Target: DUF306 domain-containing protein from Methylocystaceae. The sequence shown may be one domain of it.

Target sequence: MIPRRAARARAFWLALAATLPAAEAAGCEAGDPSLVGHYYLSGVMETGSELLLRPDGRFDYMLAYGALDEIASGCWSRRGDMVTLAVSKFEASMDDPMKFDRLELAVTPRGGLSRRFEGGRTGVYSRPRGGR

Starting binder, the first incumbent (the best design so far): DEGYKKYIFEYQEGLMKKVRAGEMTAEEAVEAAREKIKEVKEKYKGESEEFRKERAEELKAMEKSFKRRLKWWLERKNA

The two are predicted to dock like this:
Amino acid sequence: MIPRRAARARAFWLALAATLPAAEAAGCEAGDPSLVGHYYLSGVMETGSELLLRPDGRFDYMLAYGALDEIASGCWSRRGDMVTLAVSKFEASMDDPMKFDRLELAVTPRGGLSRRFEGGRTGVYSRPRGGR
Amino acid sequence: DEGYKKYIFEYQEGLMKKVRAGEMTAEEAVEAAREKIKEVKEKYKGESEEFRKERAEELKAMEKSFKRRLKWWLERKNA
């Protein structure tokens, strides 16, 4: 049998719902394109950190401070001027007082992401000029 | 209580910047980091065994952390 009918999808405006129901398969909602990129932390002594915000809504994260290093991944999202990292996987080289399940970052006027650290220190994650 | 951790951090940050800019290979950066740590260890060789041992462990961990950071970056720089 040859069910090759091209389908008459024309009058089926009720197909309005046919385009969206993939939420349960993705795990993350797509990220805000204006903030996608590879960010590097500055402004915090002896601390190196990188944050990759991906278009598919995933993030990759690392931080190094002396002998301590940690990595994390999960989903990111933006609401207003707040970016939230929702951690699904977290690994550290030792007992880690900086461990988090969720991290909120403030979007700065220059398109950076401000992070408050313990002790009142503030750092900014920035994308290199040209998006590198 | 010593500035060696800050010094090594700043040195390693400089290496990362050179690698990101294409001015140094990852292999060259790993070797430079290793040599700098060796240099710092020799600076403290006259201290007690306890202090040298503690510092050597910290420096080894910092070298290991630098390698992991470099690997993390290499895997993601084109993402």
């Amino acid at each position: 049998m040859i069910p090759r009918r091209a389908a008459r999808a024309r009058a089926f405006w009720l197909a309005l719902a046919a385009t969206l129901p993939a939420a349960e398969a993705a795990g993350c909602e797509a990220g805000d394109p204006s903030l996608v990129g590879h960010y590097y932390l500055s402004g915090v002594m002896e601390t190196g950190s990188e944050l990759l915000l991906r278009p598919d809504g995933r993030f990759d994260y690392m931080l190094a401070y002396g002998a301590l290093d940690e990595i994390a991944s999960g989903c990111w999202s933006r609401r207003g001027d707040m970016v939230t990292l929702a951690v699904s996987k977290f690994e550290a080289s030792m007992d880690d007082p900086m461990k988090f399940d969720r991290l909120e970052l403030a979007v700065t006027p220059r398109g950076g992401l401000s992070r408050r650290f313990e002790g009142g220190r503030t750092g900014v994650y920035s994308r290199p000029r040209g998006g590198r | 209580d010593e500035g060696y951790k800050k010094y090594i951090f700043e040195y390693q940050e400089g290496l990362m910047k050179k690698v990101r800019a294409g001015e140094m290979t990852a292999e060259e950066a790993v070797e430079a980091a290793r040599e700098k740590i060796k240099e710092v260890k020799e600076k403290y060789k006259g201290e007690s065994e306890e202090f040298r041992k503690e510092r050597a462990e910290e420096l080894k961990a910092m070298e290991k952390s630098f390698k992991r950071r470099l690997k993390w970056w290499l895997e993601r720089k084109n993402a």

Every effect on binding described here, like every structure, comes from a prediction model; none has been measured in a laboratory.

## M62Q

Q: Is M62Q, a substitution on the binder's helix 3, harmful or helpful to the complex with the target?

A: Harmful, by a plain margin, in the prediction; the incumbent stays. In the incumbent, binder M62 rests against target G66. Q62 hardly reaches that glycine, and binder K6, over on helix 1, loses its contact with target M45. A likely reason is that glutamine's polar end makes a poorer greasy contact than methionine does.

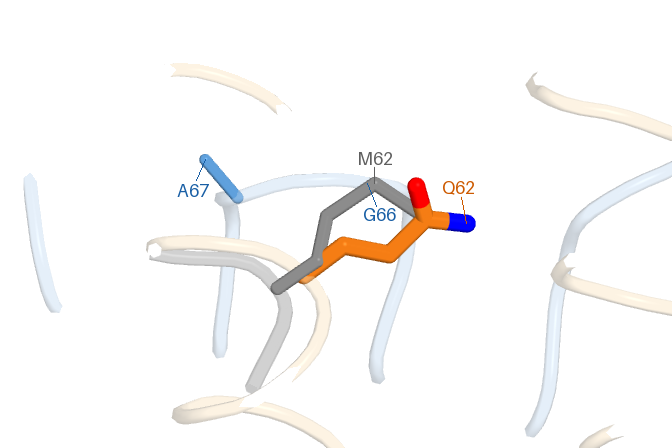
Close-up of M62Q with target residues G66 and A67; the old side chain is gray, the new one orange and the target's residues blue. Only one of the repeated predictions is pictured each time, with dashes for its possible hydrogen bonds; the text goes by what most predictions agree on, which may be fewer bonds.

## E13I with R20W

Q: True or false: with E13I and R20W together, both on helix 1, the mutant no longer binds the target as well as the incumbent.

A: True; it is predicted to bind far less well, and the incumbent stays. Before the change, binder E13 only grazes target G48, while binder R20 lies against target Y40. For the mutant, the model finds no placement it can trust, so there are no new contacts to read. The two substitutions arrive together, and this result can't say which one does the damage.

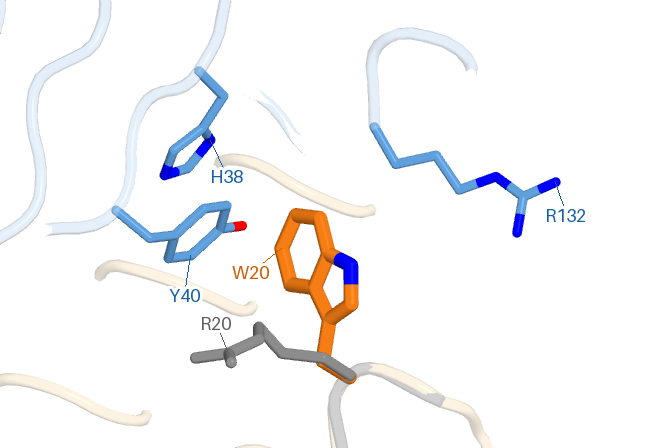
Close-up of R20W, laid onto the earlier design's pose, with target residues H38, Y40 and R132.

## R20F

Q: Describe how the R20F mutant binds the target compared with the incumbent.

A: It is predicted to bind far more weakly, so the incumbent is kept. This time the helix 1 position changes alone. R20 packs against target Y40 in the incumbent; with F20, the predicted pose is too uncertain to interpret. Phenylalanine could in principle stack on a tyrosine, but it has no positive charge, and that loss may be what matters here.

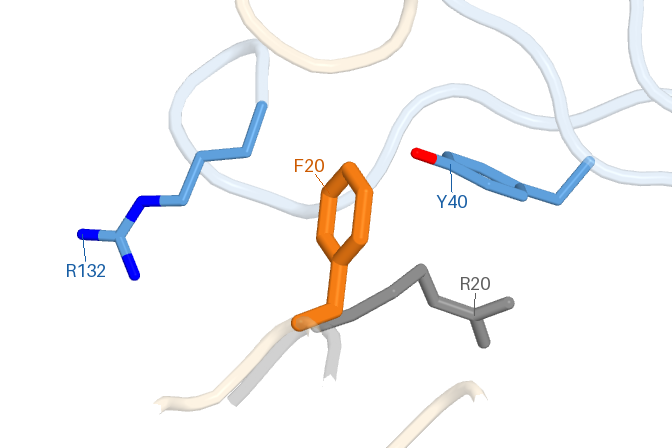
Close-up of R20F, laid onto the earlier design's pose, with target residues Y40 and R132.

## S65Y

Q: Briefly: S65Y, on helix 3, and binding?

A: Impairs it badly, according to the model; the incumbent stays. Binder S65 is small and hydrogen-bonds to target D69. Y65 still touches D69 and adds contacts with target A67 and S93, but the hydrogen bond goes. Nearby, binder R69 gives up its salt bridge with target E50 and its contact with G48, picking up A64 instead. Tyrosine's bulk may be too much for this spot, at the expense of its neighbor.

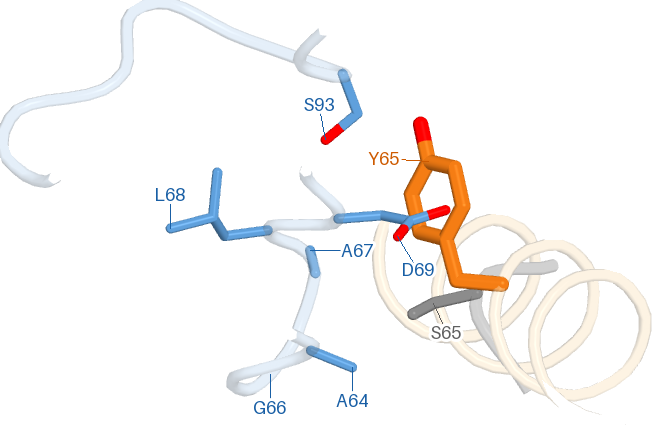
Close-up of S65Y with target residues A64, G66, A67, L68, D69 and S93.

## S65E

Q: What is the expected affinity change for the S65E mutant?

A: A large decrease, so the incumbent stays. The hydrogen bond and the packing between binder S65 and target D69 both disappear. E65 packs on target A64 instead, and its side chain hydrogen-bonds to the backbone of target Y65. Binder M62 also loses G66. Glutamate and D69 are both negative, so repulsion probably makes this a poor place for an acid.

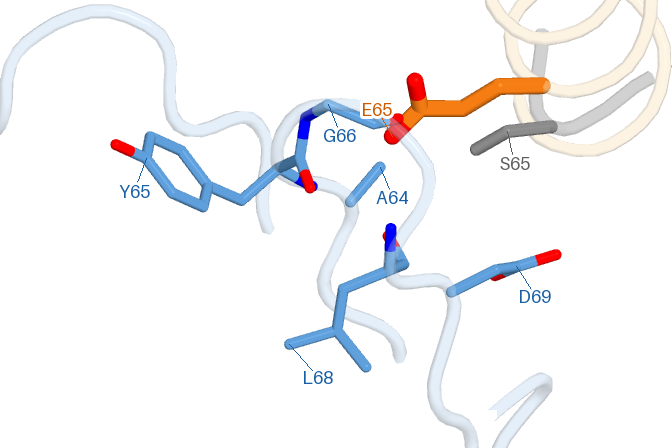
Close-up of S65E with target residues A64, Y65, G66, L68 and D69.

## E58R with R69Y

Q: Are E58R and R69Y, both on helix 3, something I'd regret ordering as a pair, binding-wise?

A: Probably; predicted binding gets far worse, and the incumbent stays. Binder E58 starts out just brushing target G66 and A67. Binder R69 does much more: it packs on target G48 and M62 and forms a salt bridge with E50. The mutant has no reliably modelled pose. Y69 cannot replace the lost salt bridge, which may contribute, but the pairing leaves the blame unassigned.

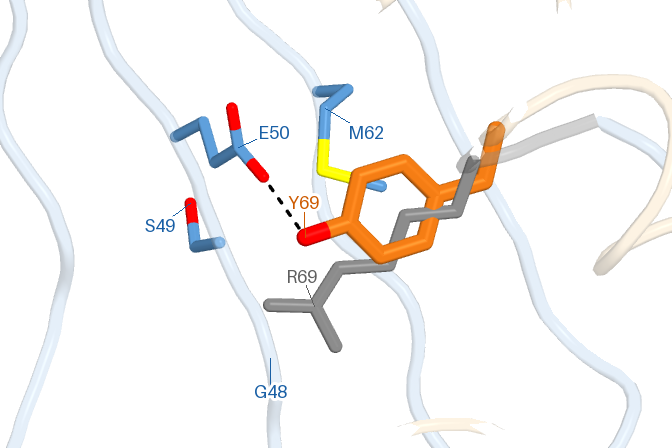
Close-up of R69Y with target residues G48, S49, E50 and M62.

## R20I

Q: Is R20I harmful or helpful to the complex with the target?

A: Very harmful, the model predicts; the incumbent stays. Binder R20 again gives up its place against target Y40, and again the model cannot settle on a dependable arrangement. Isoleucine is greasy and uncharged, so this result also fits the idea that the position needs arginine's positive charge.

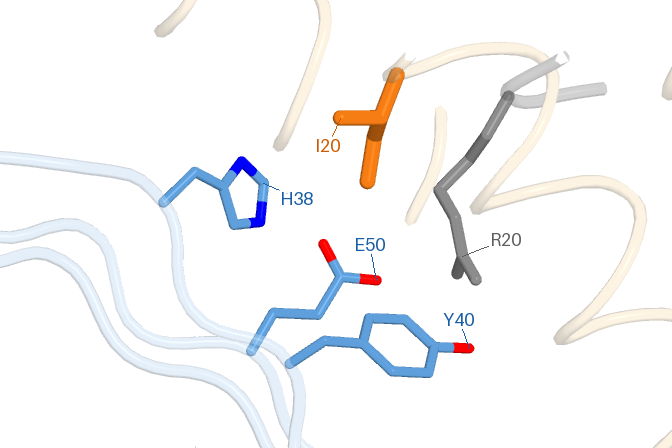
Close-up of R20I with target residues H38, Y40 and E50.

## R20E with A79L

Q: True or false: with R20E on helix 1 and A79L in the loop at the chain's end, the mutant no longer binds the target as well as the incumbent.

A: True; it is predicted to bind far less well, and the incumbent remains. E20 does find partners, hydrogen-bonding to target H38 and Y40. L79 swaps its packing on target L52 for a hydrogen bond from its own backbone to R54. Elsewhere, binder K6 loses M45 and E46, M62 loses G66, and binder E2 ends up near target E46, negative beside negative. Reversing the charge at position 20 may be part of the trouble, though A79L is not separated from it.

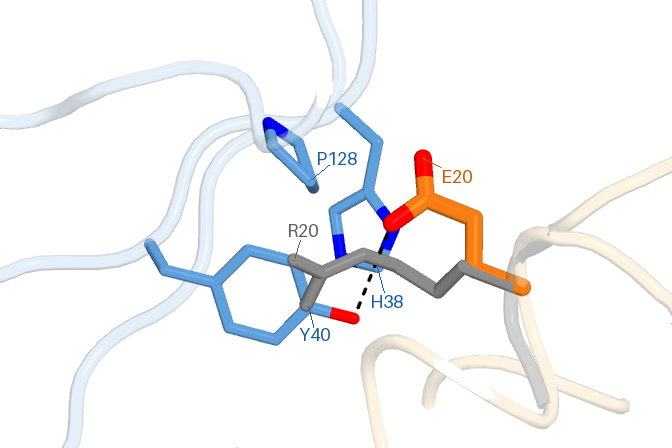
Close-up of R20E, with the old binder laid onto the new pose, and target residues H38, Y40 and P128.

## K6R with R20W

Q: Describe how the mutant with K6R and R20W, both on helix 1, binds the target compared with the incumbent.

A: It is expected to bind far more weakly, so the incumbent stays. Binder K6 normally packs on target M45 and E46, and R20 on Y40. Here neither new side chain gets a position worth trusting. K6R keeps the positive charge, whereas R20W removes one, which makes R20W the likelier culprit. Still, neither substitution has been tried alone.

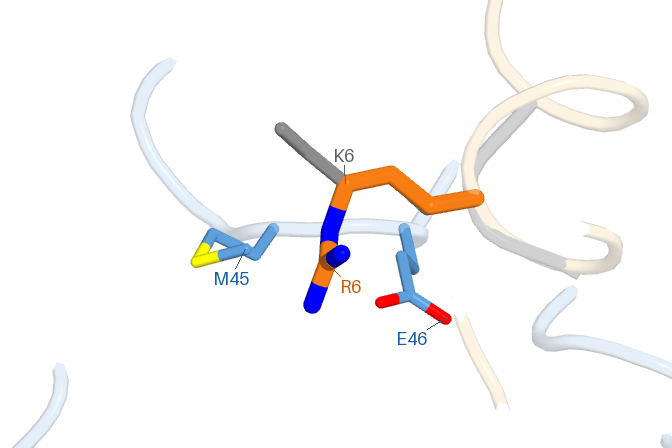
Close-up of K6R, laid onto the earlier design's pose, with target residues M45 and E46.

## E58Y

Q: Briefly: E58Y, on helix 3, and binding?

A: Improves it, by a plain margin in the prediction, and this mutant becomes the incumbent. E58 merely grazed target G66 and A67. Y58 packs on A67, and its side chain hydrogen-bonds to that residue's backbone. There are costs: K6 loses M45, A61 loses its packing on A67, and R69 trades G48 for A64. Tyrosine probably suits this spot because it offers both a broad ring and a polar hydroxyl.

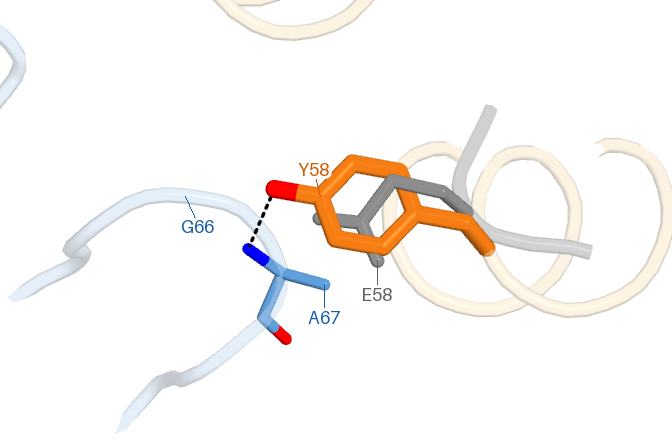
Close-up of E58Y with target residues G66 and A67.

## A61V with R69V

Q: What is the expected affinity change for the mutant carrying A61V and R69V, both on helix 3?

A: A large decrease; the E58Y design remains the incumbent. V61 still only brushes the target, at A67 and now M94. V69 keeps target M62 but loses A64. Binder R20 gains a salt bridge with target E50 and W72 gains I71, while W73 lets go of Y40. Valine is shorter than arginine and uncharged, so it may leave position 69 underused, but the two substitutions are not separated.

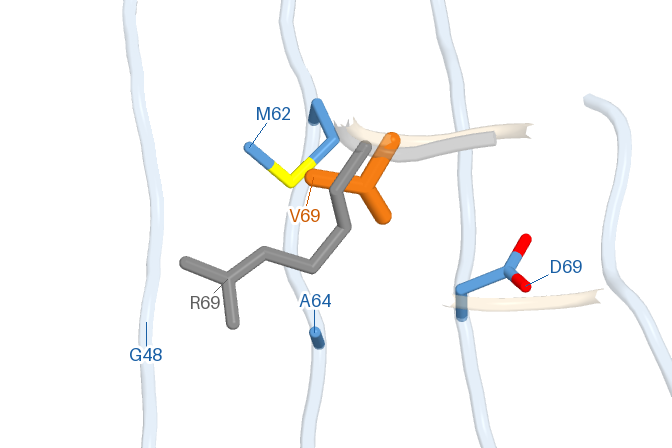
Close-up of R69V with target residues G48, M62, A64 and D69.

## M62F

Q: Is M62F, on helix 3, something I'd regret ordering, binding-wise?

A: Probably; binding is predicted to be far worse, and the incumbent stays. In the current incumbent, binder M62 packs on both target G66 and A67. F62 keeps G66 but loses A67, and neighboring R69 loses A64. Phenylalanine is greasy enough, so its stiff, bulky ring may be the problem where flexible methionine fits.

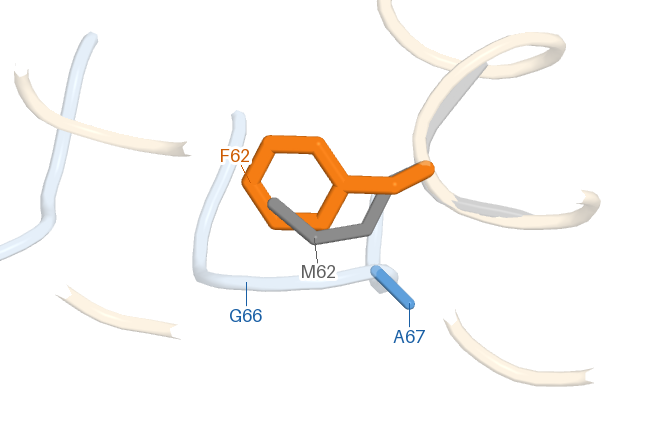
Close-up of M62F with target residues G66 and A67.

## R68L

Q: Is R68L, on helix 3, harmful or helpful to the complex with the target?

A: Very harmful, by the model's estimate; the incumbent stays. Binder R68 forms a salt bridge with target D69. L68 touches more of the target, packing on D69, I71, E91, A92 and S93, yet the whole pose shifts. On helix 1, K6 loses E46, and F9 loses E46 and T47. Leucine cannot pair with D69's negative charge, and the extra packing apparently doesn't compensate.

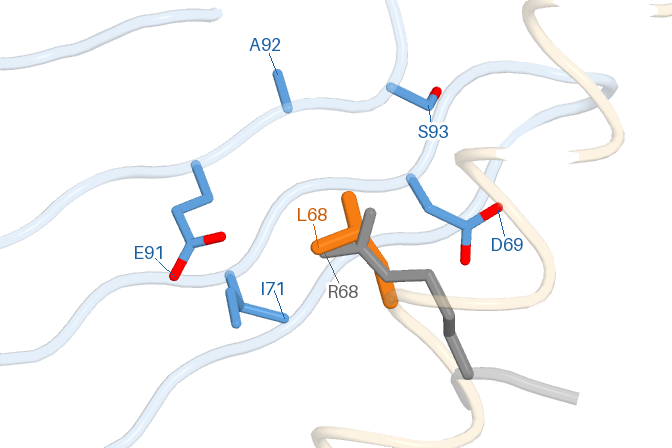
Close-up of R68L with target residues D69, I71, E91, A92 and S93.

## F9N

Q: True or false: with F9N, on helix 1, the mutant no longer binds the target as well as the incumbent.

A: True; it is predicted to bind less well, and the incumbent stays. Binder F9 packs on target E46, T47 and A64. N9 holds on only to E46, and binder R69 loses A64 as well. Asparagine is smaller and polar, so it likely covers this patch less well than an aromatic ring.

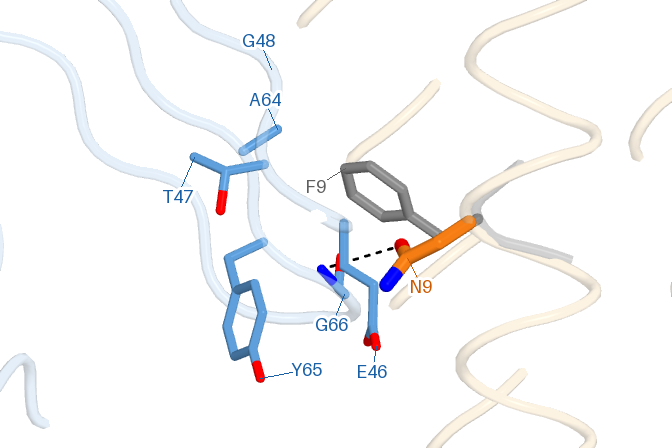
Close-up of F9N with target residues E46, T47, G48, A64, Y65 and G66.

## E13K with R69W

Q: Describe how the mutant with E13K, on helix 1, and R69W, on helix 3, binds the target compared with the incumbent.

A: It is predicted to bind more tightly, by a plain margin, and becomes the incumbent. E13 barely met target G48; K13's side chain hydrogen-bonds to the backbone of target V44 and T47. W69 keeps M62 and A64, adds G48 and hydrogen-bonds to E50. Binder E10 gains packing on M45 and a side-chain hydrogen bond to the backbone of E46, while K6 moves from E46 to M45. Both new side chains make plausible contacts, but the gain belongs to the pair.

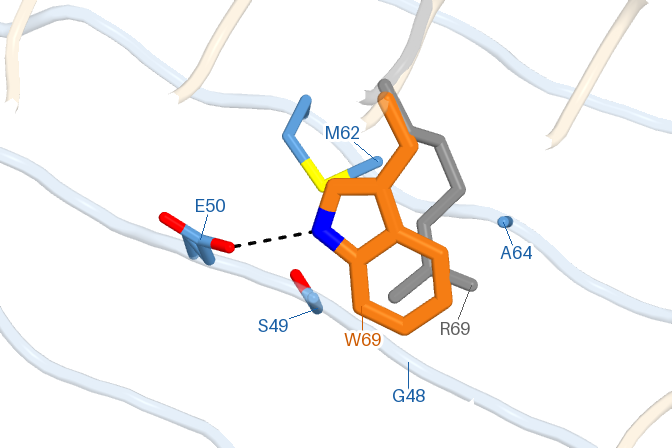
Close-up of R69W with target residues G48, S49, E50, M62 and A64.

## S65V with R76H

Q: Briefly: S65V and R76H, both on helix 3, and binding?

A: No real effect predicted, so the incumbent stays. V65 loses the hydrogen bond to target D69 but packs on A64, A67 and D69. H76 keeps target L52 and D60 in contact, without R76's salt bridge to D60 or its awkward closeness to R54, another positive charge. These gains and losses may roughly cancel.

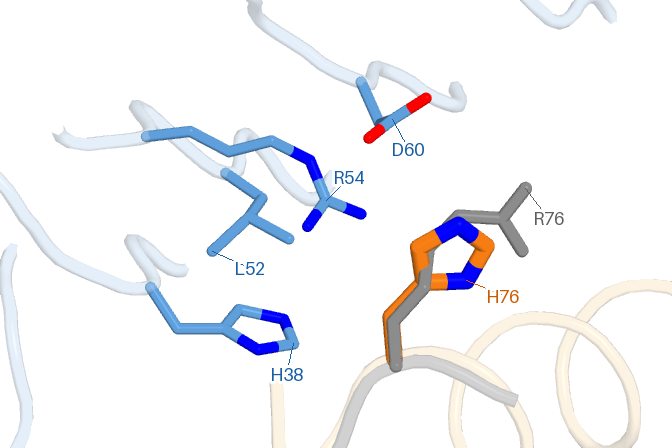
Close-up of R76H with target residues H38, L52, R54 and D60.

## K43F

Q: What is the expected affinity change for the K43F mutant?

A: None to speak of; the incumbent stays. Position 43 is on the binder's helix 2 and has no lasting contact with the target, either as lysine or as phenylalanine. A side chain so far from the interface has little direct way to influence it.

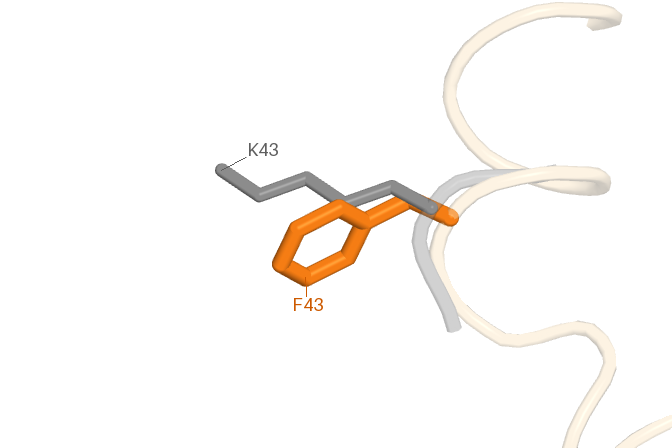
Close-up of K43F, where no target residue is close enough to be drawn.

## M62Q with R76H

Q: Are M62Q and R76H, both on helix 3, something I'd regret ordering together, binding-wise?

A: Not really; predicted binding is about unchanged, and the incumbent stays. Q62 still packs on target A67, as M62 does. H76 again loses the salt bridge with D60 and the clash of charge with R54. Binder F9, K13 and W73 gain contacts with G48, T47 and E50, while Y58 loses its hydrogen bond to A67 and W69 loses A64. M62Q alone hurt the starting design; the contacts don't settle whether the new surroundings or R76H make the difference.

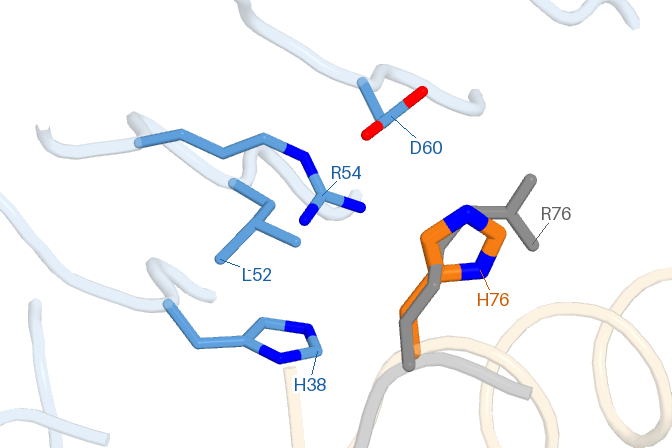
Close-up of R76H with target residues H38, L52, R54 and D60.

## The best design

The best design overall is the E13K and R69W mutant, which also carries E58Y. It is predicted to bind far better than the starting binder, with a confidently modelled interface.

Final sequence: DEGYKKYIFEYQKGLMKKVRAGEMTAEEAVEAAREKIKEVKEKYKGESEEFRKERAEYLKAMEKSFKRWLKWWLERKNA

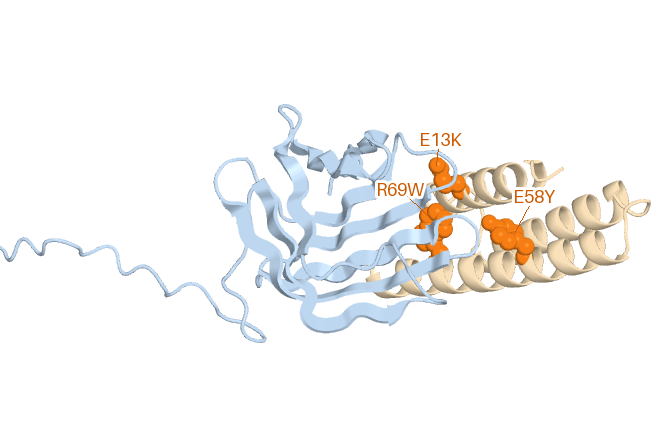
The whole final complex, with the target pale blue, the binder pale orange and the side chains that differ from the start shown as orange spheres.

## What this target wants

Q: What do the predictions favor in a binder for this target?

A: Two helices that share the work. On helix 1, they favor keeping arginine at 20, against target Y40: every replacement tried there, greasy, aromatic or acidic, does far worse, though some came with a partner. Position 9 favors a ring over asparagine, to cover E46, T47 and A64. Lysine at 13 looks promising for reaching the target's backbone, but its share of the gain is unproven.

On helix 3, tyrosine at 58 has the clearest support, since it helps alone. Position 68 wants a positive charge for D69. Position 65 wants something small: serine works, valine seems tolerated alongside R76H, and tyrosine and glutamate do badly. Position 62 favors flexible methionine over phenylalanine, while glutamine's effect depends on context. Tryptophan at 69 is promising beside K13, whereas tyrosine and valine appear only in poor pairs. Position 76 appears to accept histidine, though only paired results show it.

W72 and W73 pack on the target's E50, D60, Y61, M62 and Y40 in the best design; neither was varied, so their importance is only inferred. The main things to avoid are negative charge near D69, loss of the arginines at 20 and 68, and bulk where the fit is close. Changes far from the interface, like K43F, are unlikely to buy much.